Student: The target is a bAvd-like domain-containing protein from Rikenella.

Target sequence: MAIYDNLEVFKASYDLLLYVFQFTPNVKRDYRYTLAEKIKDNIIELCLCIYRANGAKDRVPDIRQARERLVTIKLMCRMLTDLKQISVRQFAVVCTYTESISRQLQAWQRYSEKVKAEQQAAAVPHA

Starting minibinder: MTRKEKYKKYYKDNKKLLEKFFRKIAEIRGKEVSSIKELKEFVLKEYKEIDDPDGVEFIEALLS

In silico complex, binder last:
């Protein structure tokens, strides 16, 4: 995969951030500056992990971190749903985004692991 | 509400987070930026170089 072939997962993660921007002003004040802010922070970190991975020689650490961020984001959005701050339909939209991003990150990690293994095999010296 | 008006509202409501985010992007690229206007121009150039028209529209709404 070329470096720009993974712009789809970056765009999907960015679009998730924009969707969260849409609903977080309606969250009660007690959760807006705590849980809702943490959700936004985690999506920002997801986007940064993807951006760093795109430019990294070894992409696997950043992709793995991105996948961990994604799990956290989904759990925190579930917490907002349980607290009745967002609807079940809004959470379903979040899940649509997170599942799409998860599949893309998993495929990207598998590819990056293959590339890393090939690079290590190619690095065996002729000496 | 138009997409441009929506994007301006998102920036206004999340200014601190988005400025931190874009400064991190600039840091990853090794680009020194000193003002918010310079930061927005850098990010706009990045989104144009990667042919991201939704990102370009978002940044242009913030610059206007």
């Amino acid at each position: 995969m070329a470096i720009y072939d993974n712009l789809e997962v970056f765009k999907a993660s960015y679009d998730l951030l924009l969707y969260v921007f849409q609903f977080t002003p309606n969250v009660k004040r007690d959760y807006r500056y705590t849980l809702a802010e943490k959700i936004k922070d985690n999506i920002i970190e997801l986007c940064l992990c993807i951006y760093r991975a795109n430019g990294a020689k070894d992409r696997v650490p950043d992709i793995r971190q991105a996948r961990e961020r994604l799990v956290t984001i989904k759990l925190m959005c579930r917490m907002l749903t349980d607290l009745k701050q967002i609807s079940v339909r809004q959470f379903a939209v979040v899940c649509t985004y997170t599942e799409s991003i998860s599949r893309q990150l998993q495929a990207w990690q598998r590819y990056s692991e293959k590339v890393k293994a090939e690079q290590q095999a190619a690095a065996v010296p002729h000496a | 509400m138009t997409r441009k008006e929506k994007y301006k509202k998102y920036y206004k409501d999340n200014k601190k987070l988005l400025e931190k985010f874009f400064r991190k992007i600039a840091e990853i690229r090794g680009k020194e930026v000193s003002s918010i206007k310079e930061l927005k121009e850098f990010v706009l150039k990045e989104y144009k170089e990667i042919d991201d028209p939704d990102g370009v529209e978002f940044i242009e709404a913030l610059l206007s």

Tutor: All structures and binding changes here are computational predictions, not observations.

Student: With the starting binder as template, how does mutating its loop residue aspartate 51 to glycine fare?

Tutor: It ranks worse. Asp51 only grazes target Lys11, so lost contact explains little, and the candidate has no reliable bound position. Glycine may make the loop too flexible.

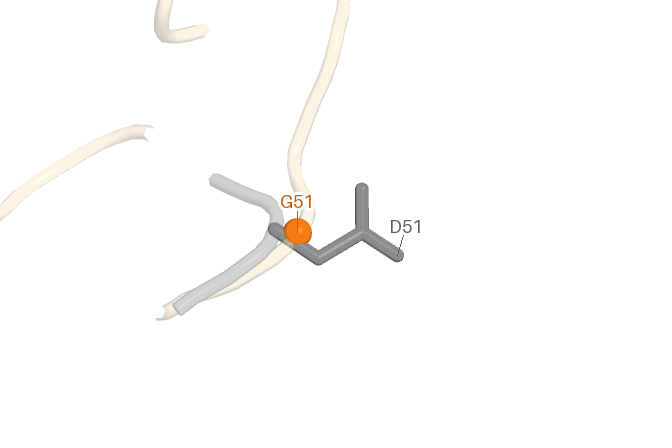
Aspartate 51 to glycine, overlaid on the template's pose, with old side chains gray, new ones orange and target residues blue, though none is near enough to draw here. Throughout, dashed lines are the polar contacts of just the one model drawn; the text follows the consensus of the predictions, so the two can differ.

Student: What about arginine 29 to leucine, in helix 1, with aspartate 51 to lysine?

Tutor: The pair ranks worse, and its placement is uncertain. Leucine cannot reproduce Arg29's hydrogen bond to target Tyr51, while the new lysine might repel target Lys11. Either could be responsible.

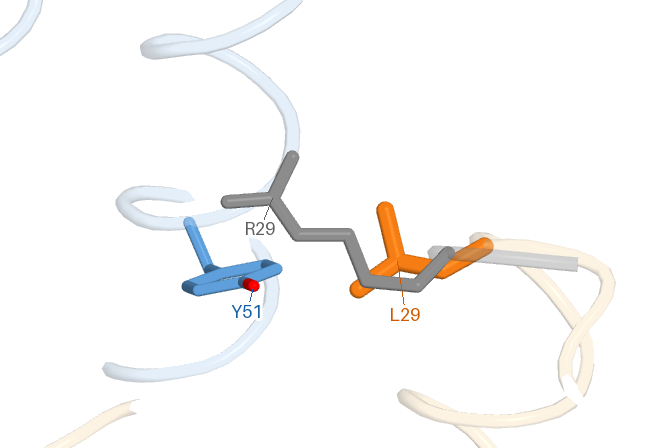
Arginine 29 to leucine, overlaid on the template's pose beside target Tyr51.

Student: And tyrosine 10 to aspartate with leucine 18 to tryptophan, both in helix 1?

Tutor: This candidate ranks worse. Both original residues rest against target Phe21, and Tyr10 also meets target Gln22. Aspartate removes a ring and tryptophan may crowd the patch, but the new contacts are unclear.

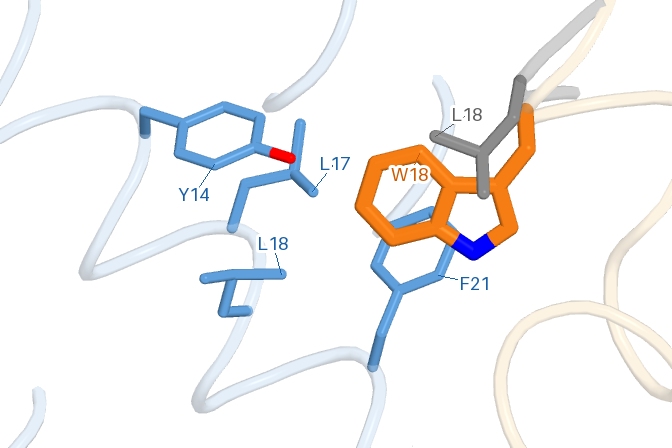
Leucine 18 to tryptophan, with target Tyr14, Leu17, Leu18 and Phe21.

Student: How does lysine 24 to tryptophan do, further along that helix?

Tutor: It ranks worse than the template. Lys24 lies against target Leu48, presumably through its slender hydrocarbon stem. No dependable pose emerges for tryptophan, whose rigid rings may not fit there.

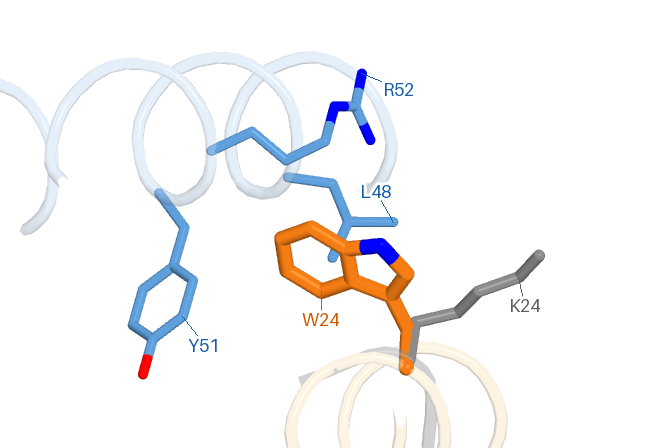
Lysine 24 to tryptophan, overlaid on the template's pose near target Leu48, Tyr51 and Arg52.

Student: What happens with asparagine 14 to valine, also in helix 1?

Tutor: The ranking is worse, with no settled pose. Asn14 touches target Phe21 and hydrogen bonds to target Lys40. Valine's side chain cannot form that bond, a plausible cost.

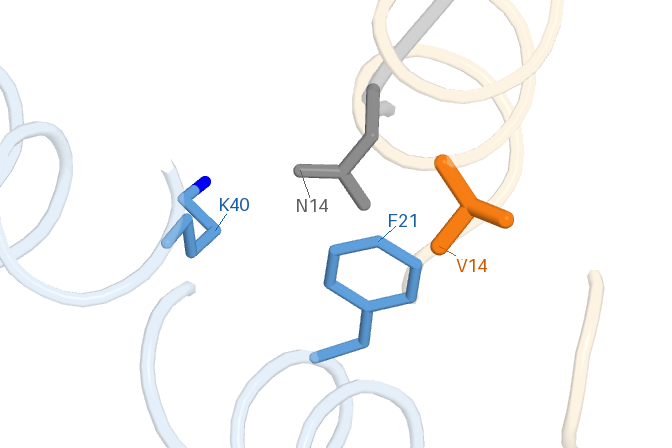
Asparagine 14 to valine, overlaid on the template's pose near target Phe21 and Lys40.

Student: And arginine 29 to lysine?

Tutor: That ranks worse and cannot be placed with confidence. The positive charge survives, which suggests that bonding to target Tyr51 depends on arginine's longer reach or its flat, hydrogen-donating tip.

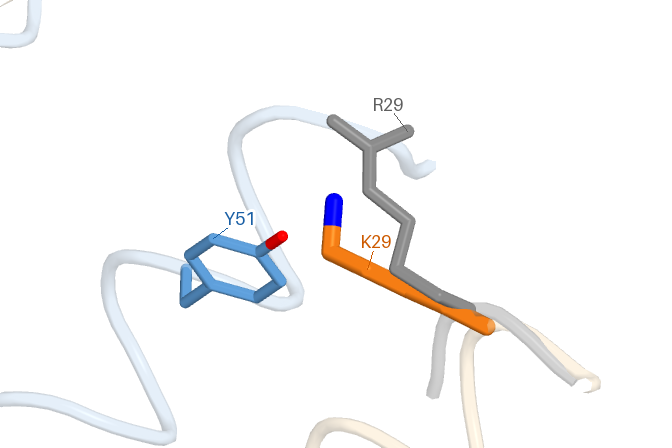
Arginine 29 to lysine, overlaid on the template's pose beside target Tyr51.

Student: What of isoleucine 25 to valine in helix 1, plus isoleucine 50 to tyrosine in helix 2?

Tutor: Together they rank worse. Ile25 sits against target Leu48 and Tyr51, and Ile50 against target Tyr4 and Leu7. Valine might leave a gap, or tyrosine might be too bulky; the resulting arrangement is uncertain.

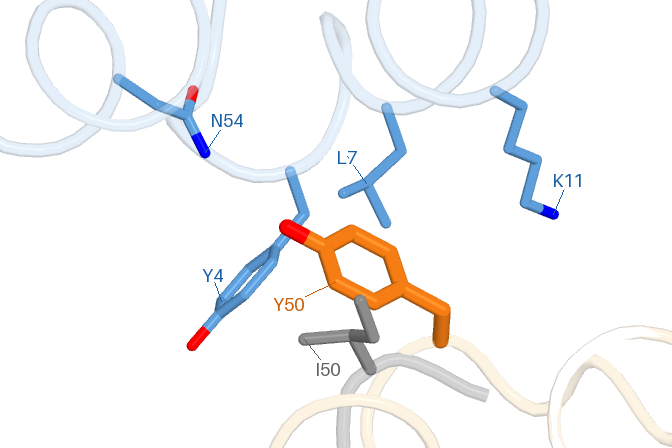
Isoleucine 50 to tyrosine, overlaid on the template's pose near target Tyr4, Leu7, Lys11 and Asn54.

Student: How about tyrosine 10 to asparagine?

Tutor: It ranks worse, without a trustworthy pose. A small amide probably cannot replace the broad ring that Tyr10 lays against target Phe21 and Gln22.

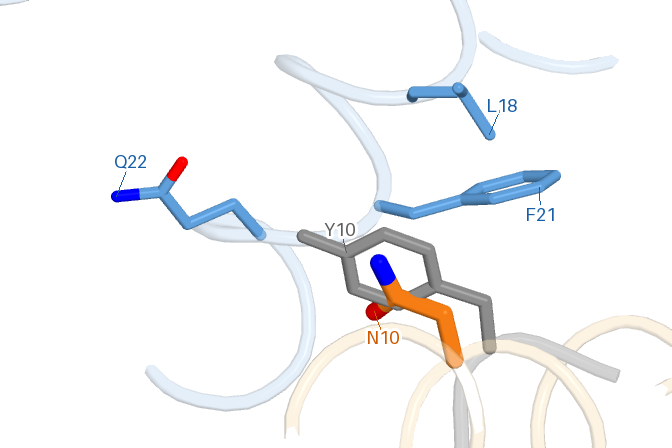
Tyrosine 10 to asparagine, overlaid on the template's pose near target Leu18, Phe21 and Gln22.

Student: And tyrosine 10 to phenylalanine with arginine 29 to lysine?

Tutor: This combination ranks worse, and its contacts are unresolved. Phenylalanine keeps a ring that could meet target Phe21. Since the lysine mutation is unfavorable alone, we cannot tell whether losing tyrosine's hydroxyl matters.

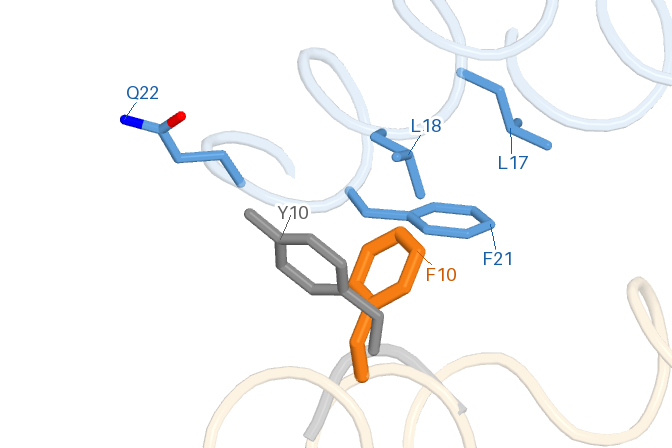
Tyrosine 10 to phenylalanine, overlaid on the template's pose near target Leu17, Leu18, Phe21 and Gln22.

Student: Where does asparagine 14 to glutamate land?

Tutor: It ranks worse. Glutamate could in principle pair with target Lys40, but no convincing pose supports that. Asparagine's shorter, neutral amide may better suit the space beside target Phe21.

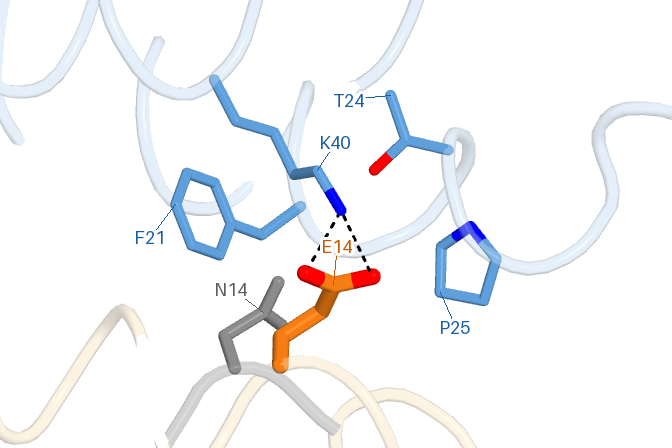
Asparagine 14 to glutamate, with target Phe21, Thr24, Pro25 and Lys40.

Student: What about arginine 29 to lysine with aspartate 51 to glycine?

Tutor: They rank worse together, as each does alone, so the template is still the starting binder. The pose is doubtful, perhaps reflecting both a disturbed bond to target Tyr51 and a looser loop.

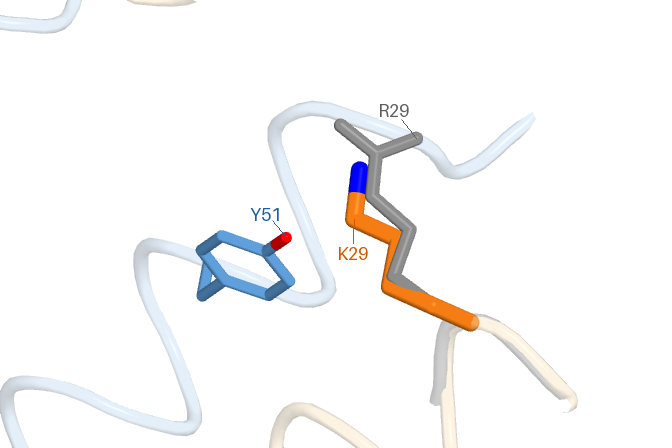
Arginine 29 to lysine in the paired candidate, overlaid on the template's pose beside target Tyr51.

Student: And isoleucine 25 to methionine with aspartate 54 to glutamate, the latter in helix 3?

Tutor: This candidate ranks far better and becomes the template. Met25 keeps isoleucine's contact with target Tyr51 but leaves target Leu48, which binder Ile28 now touches. Binder Lys20 gains a salt bridge to target Asp41, and binder Arg29 a hydrogen bond to the backbone of target Tyr51.

Asp54 has no steady partner, whereas Glu54 approaches target Asp15, a like charge that hardly explains the gain. Flexible methionine may let helix 1 settle more snugly, but neither mutation can be credited separately.

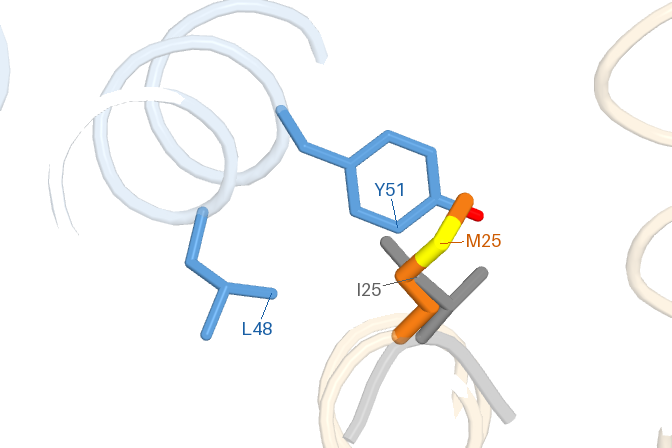
Isoleucine 25 to methionine, with target Leu48 and Tyr51.

Student: On that template, how does arginine 29 to phenylalanine fare?

Tutor: It ranks far worse and lacks a reliable placement. Arg29 leans on target Tyr51 and hydrogen bonds to both its side chain and backbone. Phenylalanine offers packing without those bonds, which likely explains the drop.

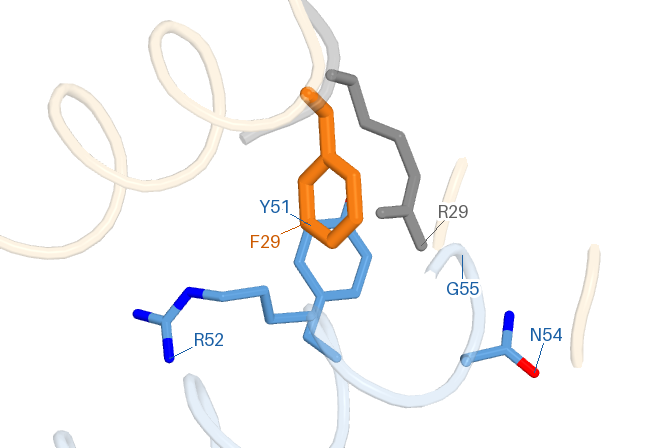
Arginine 29 to phenylalanine, overlaid on the template's pose near target Tyr51, Arg52, Asn54 and Gly55.

Student: What about glutamate 46 to aspartate, in helix 2?

Tutor: Aspartate ranks worse. Both residues touch and hydrogen bond to target Tyr51, so the contacts do not explain the difference. The shorter side chain might strain the geometry.

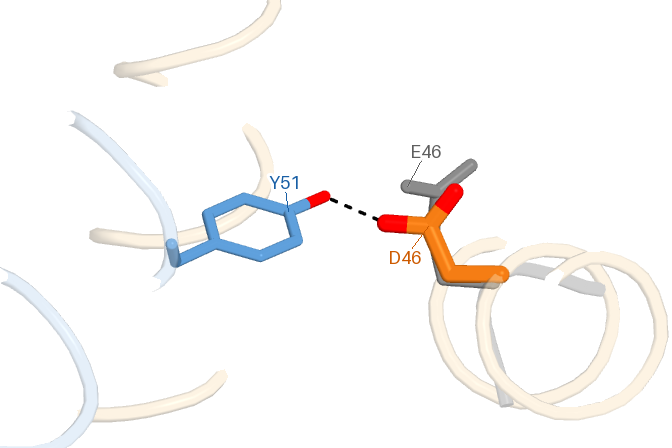
Glutamate 46 to aspartate, with target Tyr51.

Student: And arginine 29 to tyrosine?

Tutor: The ranking is far worse, with no clear bound arrangement. Tyrosine can donate a hydrogen bond, but its rigid ring apparently cannot reproduce arginine's hold on target Tyr51.

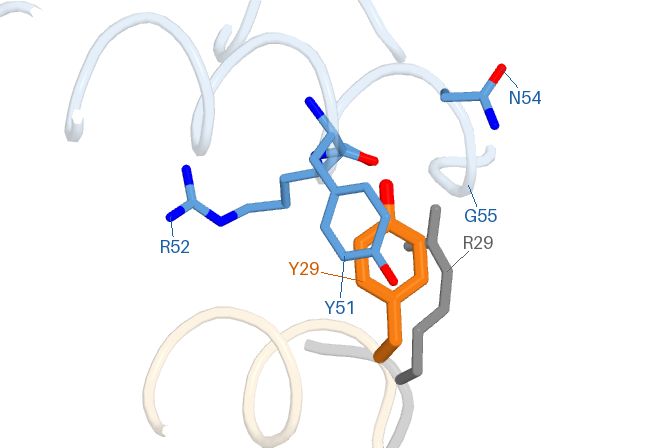
Arginine 29 to tyrosine, overlaid on the template's pose near target Tyr51, Arg52, Asn54 and Gly55.

Student: How does aspartate 52 to valine do, in the loop?

Tutor: It ranks far better and joins the template. Asp52 rests against target Lys11, whereas Val52 nestles against target Phe10 and Tyr14. Covering those rings with a compact nonpolar group probably outweighs keeping an acid near the lysine.

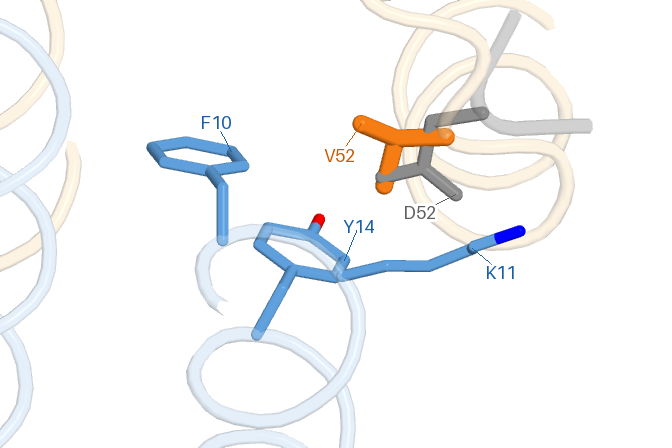
Aspartate 52 to valine, with target Phe10, Lys11 and Tyr14.

Student: What of asparagine 14 to tyrosine with glycine 55 to tyrosine, the latter in helix 3?

Tutor: The pair ranks far worse, so the template stays. Binder Tyr14 still touches target Phe21 and bonds to its backbone, but loses asparagine's bond to target Lys40. Where Gly55 only brushes target Tyr14, Tyr55 presses against it and hydrogen bonds to target Asp15.

Meanwhile, binder Leu17 trades target Glu37 and Asp41 for target Phe21, and binder Lys20 loses its salt bridge. The added bulk may shift helix 1, costing more than the new contacts supply.

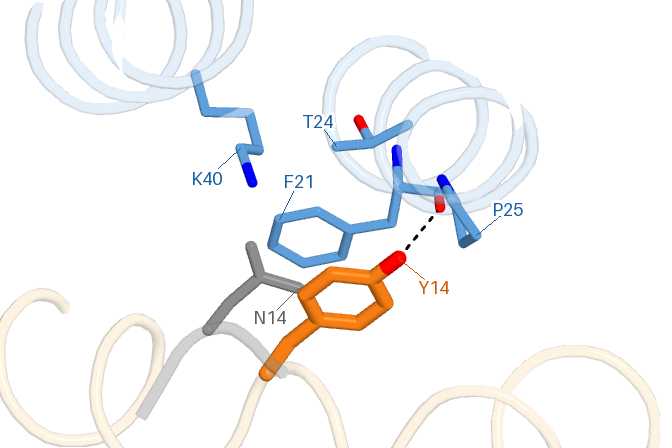
Asparagine 14 to tyrosine, with target Phe21, Thr24, Pro25 and Lys40.

Student: Which candidate ranks best overall?

Tutor: The one carrying isoleucine 25 to methionine, aspartate 52 to valine and aspartate 54 to glutamate. It ranks far better than the start, with a confidently predicted interface.

Its sequence is: MTRKEKYKKYYKDNKKLLEKFFRKMAEIRGKEVSSIKELKEFVLKEYKEIDVPEGVEFIEALLS

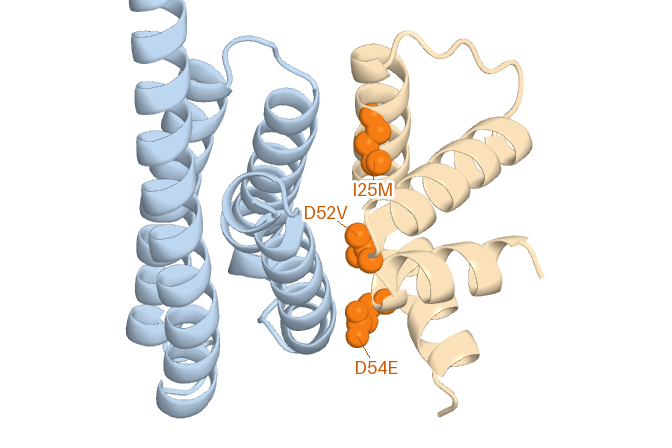
The whole final complex, with the target pale blue, the binder pale orange and side chains that differ from the start as orange spheres.

Student: So what does this target want from a binder?

Tutor: The predictions favor nonpolar packing bordered by well-fitted polar groups. Around target Tyr51, they prefer binder Arg29 and Glu46 for hydrogen bonding, with Met25, Ile28 and Ile50 packed alongside, though methionine's support comes only jointly with Glu54. At target Phe21, they favor a ring at binder position 10 and a small amide at 14 that also reaches target Lys40. Target Phe10 and Tyr14 suit a compact hydrophobic residue at binder position 52.

Binder Phe21, never varied, lies against target Tyr14, Leu17, Ile44, Cys47 and Leu48, while binder Lys20 and Lys24 pair with target Asp41 and Glu45, respectively.

In the binder, the predictions disfavor replacing Arg29 or Asn14, shortening Tyr10 or Glu46, and placing tryptophan at 24 or glycine at 51. They also caution against adding bulky rings at the expense of existing contacts.